Student: The target is MlaB, a lipid asymmetry maintenance protein from Enterobacterales.

Target sequence: MSDALRWECQPPLLTLHGDLDRETLLPVWDARKTLLAGVTRLDVSGLARVDSSGLALLVHLRQEASQQGASLTVEGITDRLSTLIALYNLQDIIPANTDAVSVSQ

Starting minibinder: SNNNKRVEVEVTILPDPFGYLIVDIYEDGEKVGGLILPLYESKYKIGIKYLSKEQYKAIKKEFKKAKKKLPKESAKILKKYLKELKKIADQ

Folding the sequences together gives this model.
């Protein structure tokens, strides 16, 4: 059974906890415009489980921010979530790199 | 040996809103890959580099079923993805 999805919104940071999956995603989906107001950082380190539907939600949140001319950085991507992102070939849409590894040219 | 693995594909339309098509690819019951495809106009590009002919055939079969459930505009976008996937499979 899915654990409850919980969140804390303290702009510019939005933090998610619990399971993000087909059974739990709708409250965040329904509230997305309110939750993302003034948000530039999405911390997913507290997500114990993400399925393909939850991953689609993350893709959409990034797309919605981009359409508004904003940047939404997904932080705290675990190895497990990174594996899921790679399975769906979404690394370009949700970069799995940490800040410490990117940027050097 | 993987030579005779059975390929299965499941397609899910994210039920509310109809904005994403989730494609899951299995070989002998294990998920080996997938796609998350926007069903609206976007800058999204299909990111897979390799697709077997067997996988493409299974995707095409499931896309025909999904098309019946979609509004006209979403069905047009699904058809565009299928053409792109065929090109990848034909490489």
């Amino acid at each position: 059974m899915s654990d409850a999805l919980r969140w804390e919104c303290q702009p510019p940071l939005l933090t998610l906890h619990g399971d993000l999956d087909r059974e739990t995603l709708l409250p965040v989906w329904d509230a997305r415009k309110t939750l993302l107001a003034g948000v530039t950082r999405l911390d997913v380190s507290g997500l114990a489980r993400v399925d393909s539907s939850g991953l689609a939600l993350l893709v959409h949140l990034r797309q919605e921010a981009s359409q508004q001319g904003a940047s939404l950085t997904v932080e705290g991507i675990t190895d497990r979530l990174s594996t899921l992102i790679a399975l769906y070939n979404l690394q370009d849409i949700i970069p799995a790199n940490t800040d410490a590894v990117s940027v050097s040219q | 040996s993987n030579n005779n693995k059975r390929v299965e594909v499941e397609v899910t339309i994210l039920p509310d809103p109809f904005g994403y098509l989730i494609v899951d690819i299995y070989e002998d019951g294990e998920k080996v890959g997938g796609l998350i495809l926007p069903l609206y106009e976007s800058k999204y590009k299909i990111g897979i580099k390799y697709l077997s002919k067997e996988q493409y055939k299974a995707i095409k079969k499931e896309f025909k079923k999904a098309k019946k459930k979609l509004p006209k505009e979403s069905a047009k976008i699904l058809k565009k993805y299928l053409k792109e996937l065929k090109k990848i499979a034909d490489q």

Tutor: All structures and effects on binding here are computed predictions, presumably reasonable guesses, and none is measured.

Student: What does G34R+Y44W do?

Tutor: Predicted affinity decreases sharply. In the starting binder, Gly34 makes a backbone-to-backbone hydrogen bond with target Leu87, and Tyr44 rests against target Ile93. The variant cannot be placed reliably. Arginine may crowd the closely paired backbones, but the two mutations cannot be judged separately.

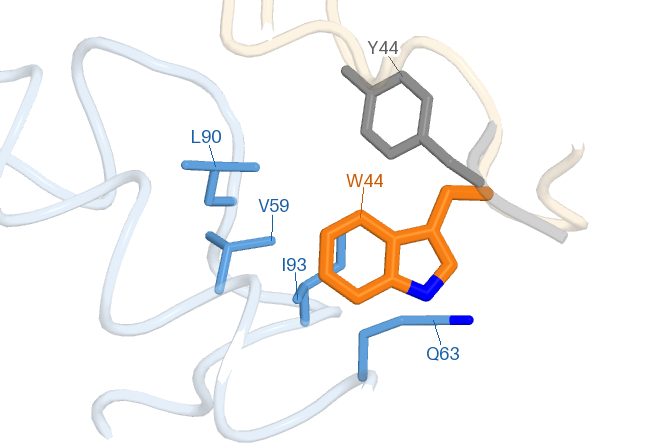
Y44W on the earlier pose, with the old side chain gray, the new one orange, and target Val59, Gln63, Leu90 and Ile93 blue. Throughout, dashed lines are the polar contacts of just the one model drawn; a bond that most other predictions lack is treated as absent in the text.

Student: And D24F?

Tutor: It is predicted to bind far more weakly. Binder Asp24, on strand 2, hydrogen-bonds to target Tyr88. No dependable pose emerges with phenylalanine, whose ring cannot replace that bond, so the site probably needs a polar partner.

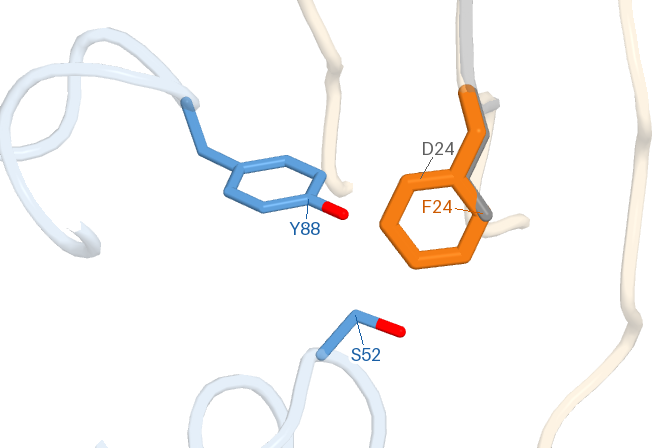
D24F on the earlier pose, beside target Ser52 and Tyr88.

Student: How about Y20N+G33Y?

Tutor: It comes out behind in the prediction. Binder Tyr20, on strand 2, lies against target Val59 and His60 and hydrogen-bonds to the latter, whereas Asn20 meets only target Ala56. Binder position 33 stays peripheral, and binder Tyr40 gains contact with target His60. Losing the ring is a plausible cause, though this pair does not isolate it.

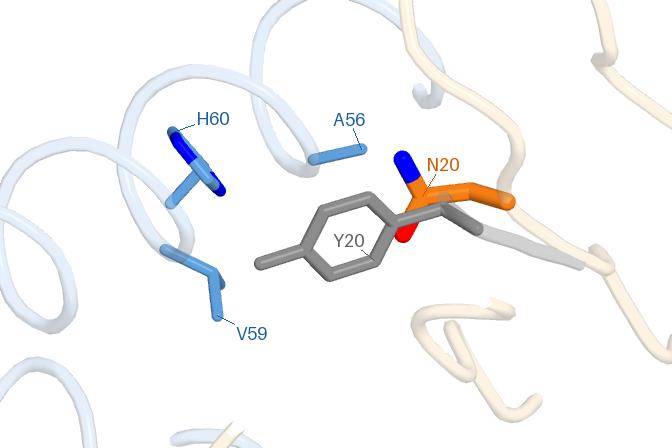
Y20N with target Ala56, Val59 and His60.

Student: What happens with F18V+V32I+K79R?

Tutor: Predicted affinity increases, and this variant becomes the incumbent. Binder positions 18, in a loop, and 79, on helix 2, have no lasting target contact before or after, while position 32 just grazes target Leu87. Binder Tyr20 gains contact with target Trp29, which may help, but no single mutation can take the credit.

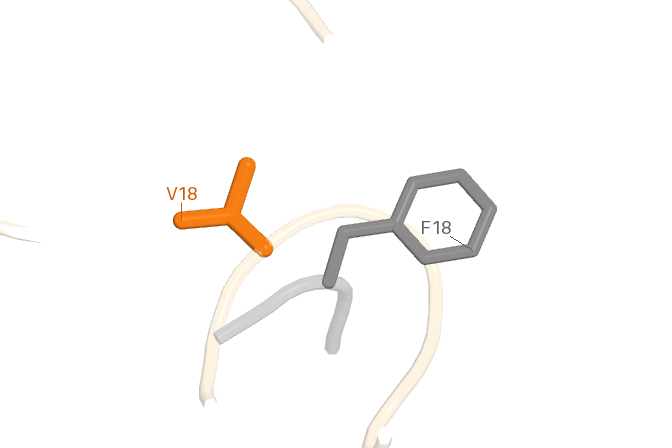
F18V, with no target residue close enough to draw.

Student: And Y40H on top of that?

Tutor: It is predicted to bind more tightly, so it is kept. The binder's loop tyrosine skims target His60 and Gln63, and histidine skims only His60. Elsewhere, binder Leu14, Val18 and Ile22 gain contacts with target Arg22, Trp29 and Tyr88 respectively, while binder Tyr20 loses target Val59. Perhaps the smaller ring lets the rest settle better.

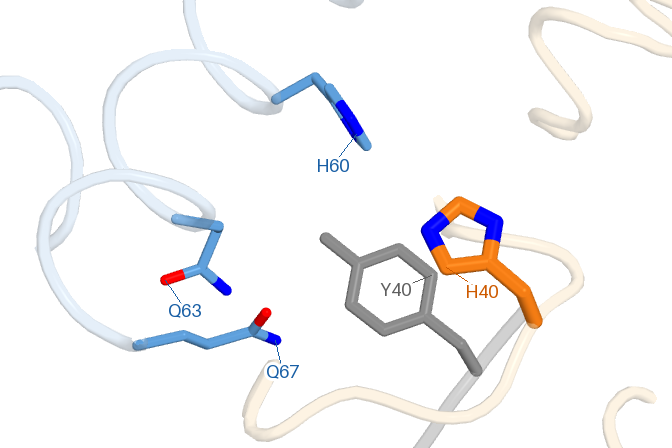
Y40H with target His60, Gln63 and Gln67.

Student: What about G47N?

Tutor: Predicted affinity decreases. Either loop residue only brushes target Asn89. Binder Tyr20 and His40 gain hydrogen bonds to target Gln63, but binder Leu14, Ile22 and Lys31 lose their packing against target Arg22, Tyr88 and Leu87. The new bonds apparently do not repay that loss.

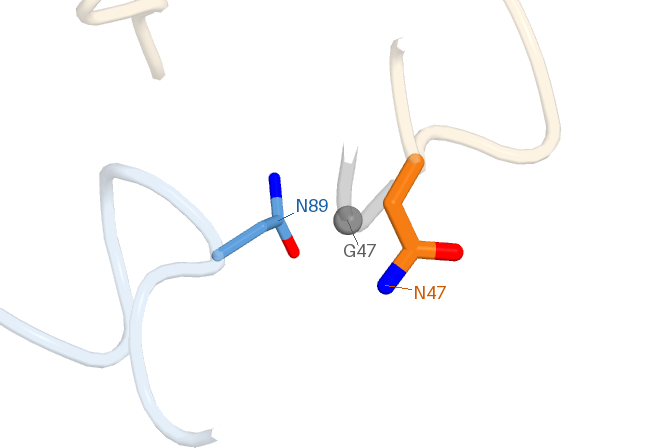
G47N beside target Asn89.

Student: How does Y20V fare?

Tutor: It falls far behind in the prediction. Binder Tyr20 spans target Trp29, Ala56 and His60. Valine keeps the last two but loses Trp29 and the hydrogen bond to His60, and binder Lys31 loses target Leu87. Hydrophobicity without tyrosine's reach seems insufficient.

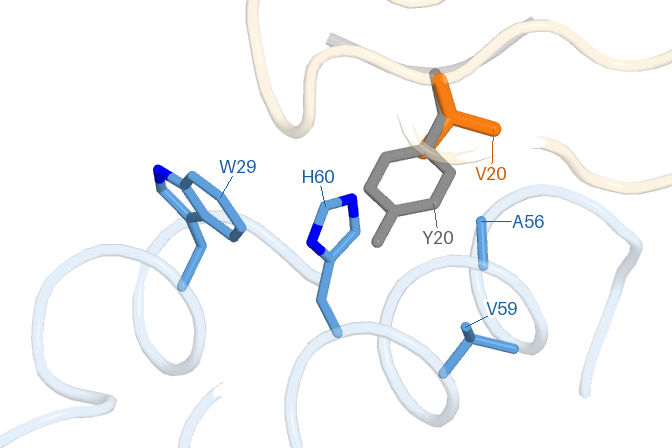
Y20V with target Trp29, Ala56, Val59 and His60.

Student: And P17K+I22W?

Tutor: The pair is predicted to destabilize the complex greatly. The incumbent's loop residue Pro17 sits against target Leu26 and Trp29, and its Ile22, on strand 2, against target Ser52, Ser53 and Tyr88. The variant has no trustworthy placement. A charge beside hydrophobic residues could be responsible, as could an oversized ring.

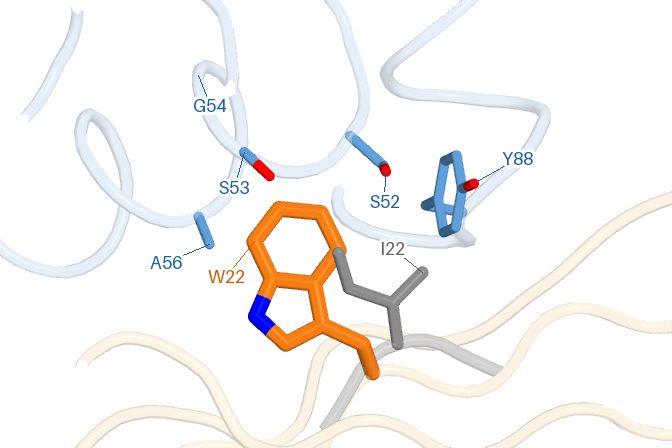
I22W with target Ser52, Ser53, Gly54, Ala56 and Tyr88.

Student: What does I13W do?

Tutor: It is predicted to bind more weakly. Binder Ile13, on strand 1, hardly reaches target Arg22. Trp13 makes a backbone hydrogen bond to that residue, but binder Lys31 loses contact with target Leu87. These small changes do not clearly explain the result.

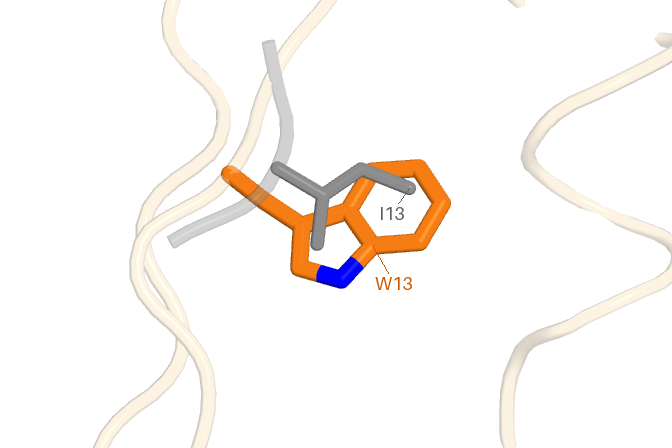
I13W, with no target residue near enough to show.

Student: And G34W?

Tutor: Predicted affinity decreases steeply. Binder Gly34, on strand 3, makes backbone hydrogen bonds with target Leu87 and Asn89 in the incumbent. Tryptophan instead meets target Ile93, in a different pose. Having no side chain probably lets glycine bring the two backbones together.

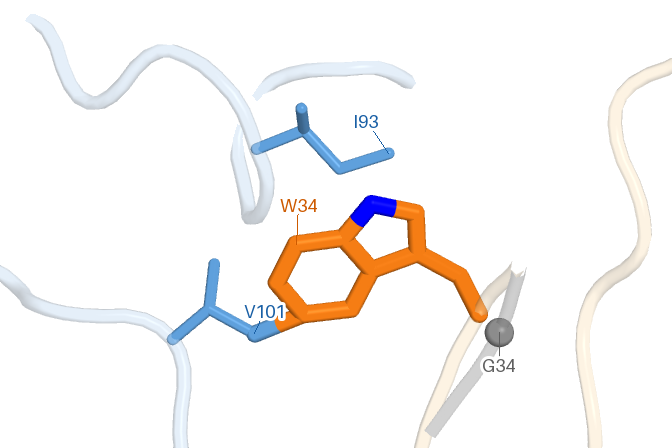
G34W with target Ile93 and Val101, the old binder laid onto the new pose.

Student: What about I36W?

Tutor: This variant is predicted to bind much more weakly. Binder Ile36, on strand 3, nestles among target Ser52, Leu55, Ala56, Tyr88 and Leu90. Tryptophan lies against target Val59, Gln63 and Ile93 instead, the pose moves, and binder Leu14 and Tyr20 lose packing. The largely hydrophobic pocket appears too small for an indole.

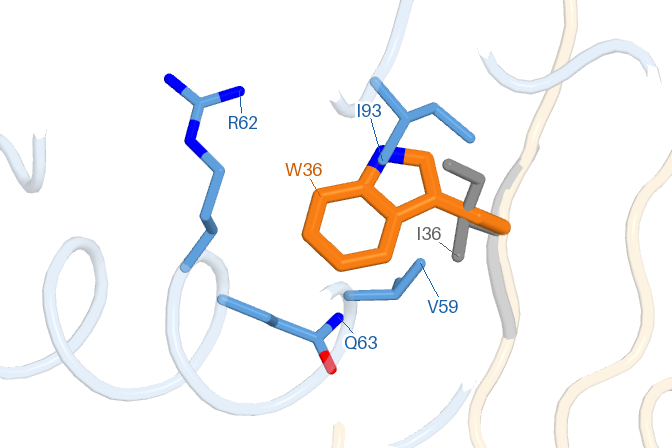
I36W with target Val59, Arg62, Gln63 and Ile93, the old binder laid onto the new pose.

Student: How does P17F+I22H do?

Tutor: It comes out far behind in the prediction. Binder position 17 keeps target Leu26 but trades Trp29 for Leu25. Binder His22 hydrogen-bonds to target Ser52 but gives up isoleucine's contacts with Ser53 and Tyr88. Binder Tyr20 also loses target Trp29, so either mutation could be costly.

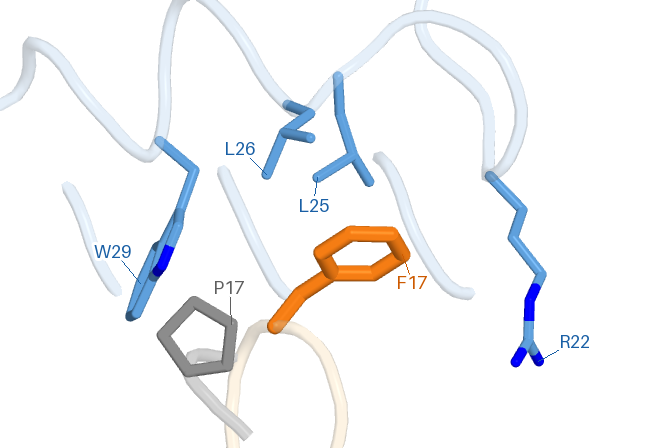
P17F with target Arg22, Leu25, Leu26 and Trp29.

Student: And I22E+L35I?

Tutor: Predicted affinity decreases greatly. Binder Glu22 hydrogen-bonds to target Ser52 and Tyr88 but loses isoleucine's packing against Ser52 and Ser53, while binder position 35 stays marginal. Binder Lys49 gains a salt bridge to target Asp92, yet binder Leu14 loses target Arg22 and Ser53, and binder Tyr20 loses target Trp29. Stripping water from a carboxylate may cost more than the new bonds return.

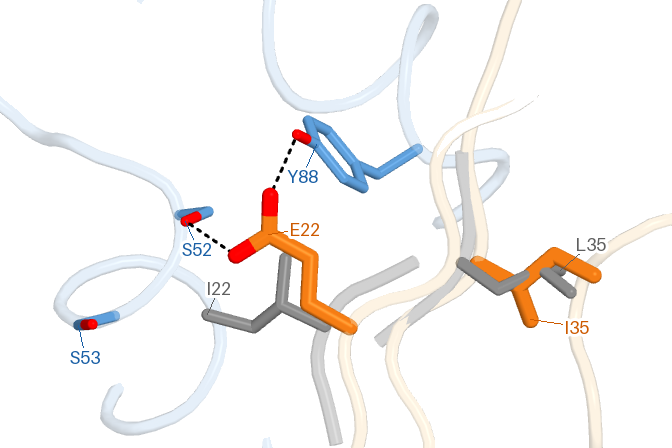
I22E+L35I with target Ser52, Ser53 and Tyr88.

Student: What happens with V18P+L35Y?

Tutor: It is predicted to destabilize the complex. Binder Pro18 lacks valine's contact with target Trp29, and binder Tyr35, like leucine, only grazes target Tyr88. Other contacts reshuffle: binder Pro15 picks up target Trp29, for example, while binder Leu14 and Ile22 lose target Arg22 and Tyr88. The losses presumably outweigh the gains.

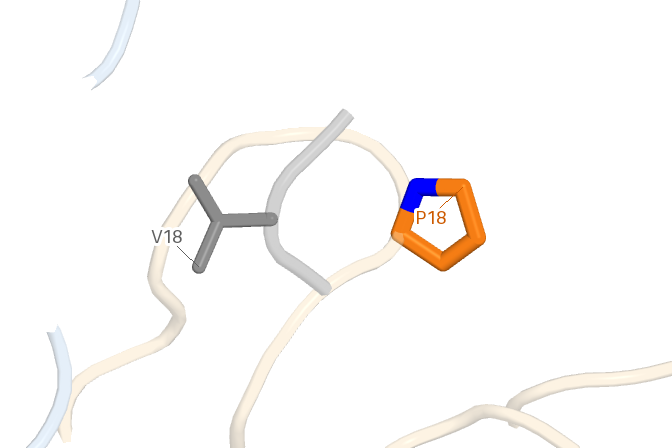
V18P, the old binder laid onto the new pose, with no target residue close enough to draw.

Student: And Y44M+S74R?

Tutor: It comes out ahead in the prediction and becomes the incumbent. Where the binder's loop residue Tyr44 meets only target Ile93, Met44 also reaches Val59 and Gln63, although binder Ile22 loses target Tyr88. Binder position 74, on helix 2, has no persistent target contact either way. Flexible methionine plausibly fits this surface better, but arginine may contribute too.

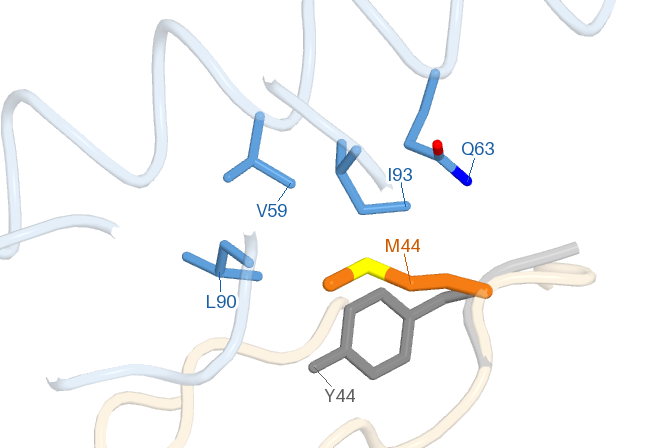
Y44M with target Val59, Gln63, Leu90 and Ile93.

Student: What about G34L+G47L?

Tutor: It is predicted to bind far more weakly. Binder Leu34 touches target Tyr88 in place of glycine's backbone bond to Leu87, and binder Leu47 meets target Leu90 where glycine skims Asn89. The binder shifts, and its Asp24 bonds to target Ser52 instead of Tyr88. This again suggests crowding at position 34, though both mutations may matter.

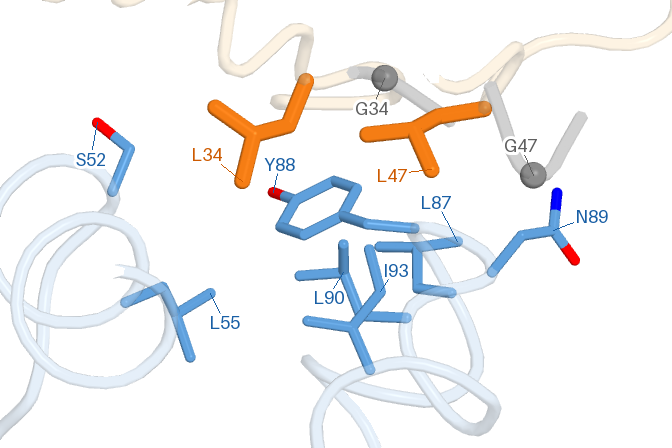
G34L+G47L with target Ser52, Leu55, Leu87, Tyr88, Asn89, Leu90 and Ile93.

Student: And Y20N alone?

Tutor: Predicted affinity decreases sharply. Binder Asn20 retains tyrosine's contacts with target Ala56 and His60, hydrogen bond included, but misses Trp29, which binder Pro17 now touches. Since valine also misses that tryptophan, the aromatic ring's reach seems important beyond the hydrogen bond.

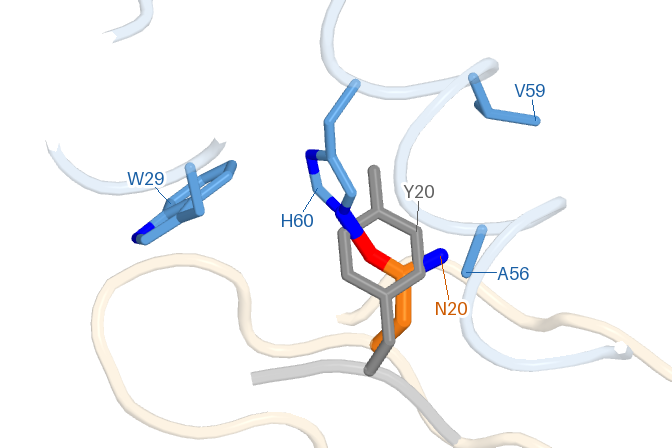
Y20N with target Trp29, Ala56, Val59 and His60.

Student: Which design is best overall?

Tutor: The incumbent carrying F18V+V32I+Y40H+Y44M+S74R+K79R, which is predicted to bind far more tightly than the start.

Its sequence is: SNNNKRVEVEVTILPDPVGYLIVDIYEDGEKIGGLILPLHESKMKIGIKYLSKEQYKAIKKEFKKAKKKLPKERAKILRKYLKELKKIADQ

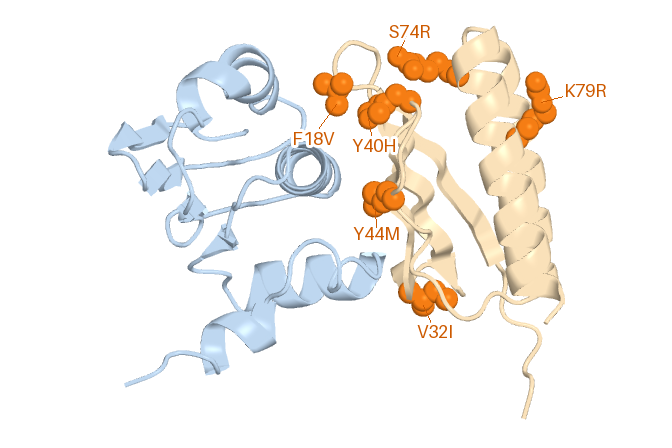
The final complex, with the target pale blue, the binder pale orange and the mutated side chains as orange spheres.

Student: So what does MlaB want from a binder?

Tutor: The predictions favor a closely fitting pair of strands. On strand 3, they favor Gly34 for backbone pairing with target Leu87, and a medium-sized aliphatic Ile36 in the pocket around target Leu55, Ala56, Tyr88 and Leu90. On strand 2, they favor aromatic Tyr20 spanning target Trp29 and His60, compact nonpolar Ile22 over target Ser52 and Ser53, and polar Asp24, which joins binder Lys31 in hydrogen-bonding to target Tyr88.

Around that core, the best model has nonpolar binder side chains: Leu14 against target Arg22 and Ser53, Val18 against target Trp29, and Met44 across target Val59, Gln63 and Ile93. The gains come from variants that leave the core residues in place. The predictions disfavor bulk at binder positions 34 and 36, shorter side chains at 20, phenylalanine at 24 and, judging only from paired mutations, rings or charge at 22. They also tend to disfavor new hydrogen bonds that come at the expense of existing packing.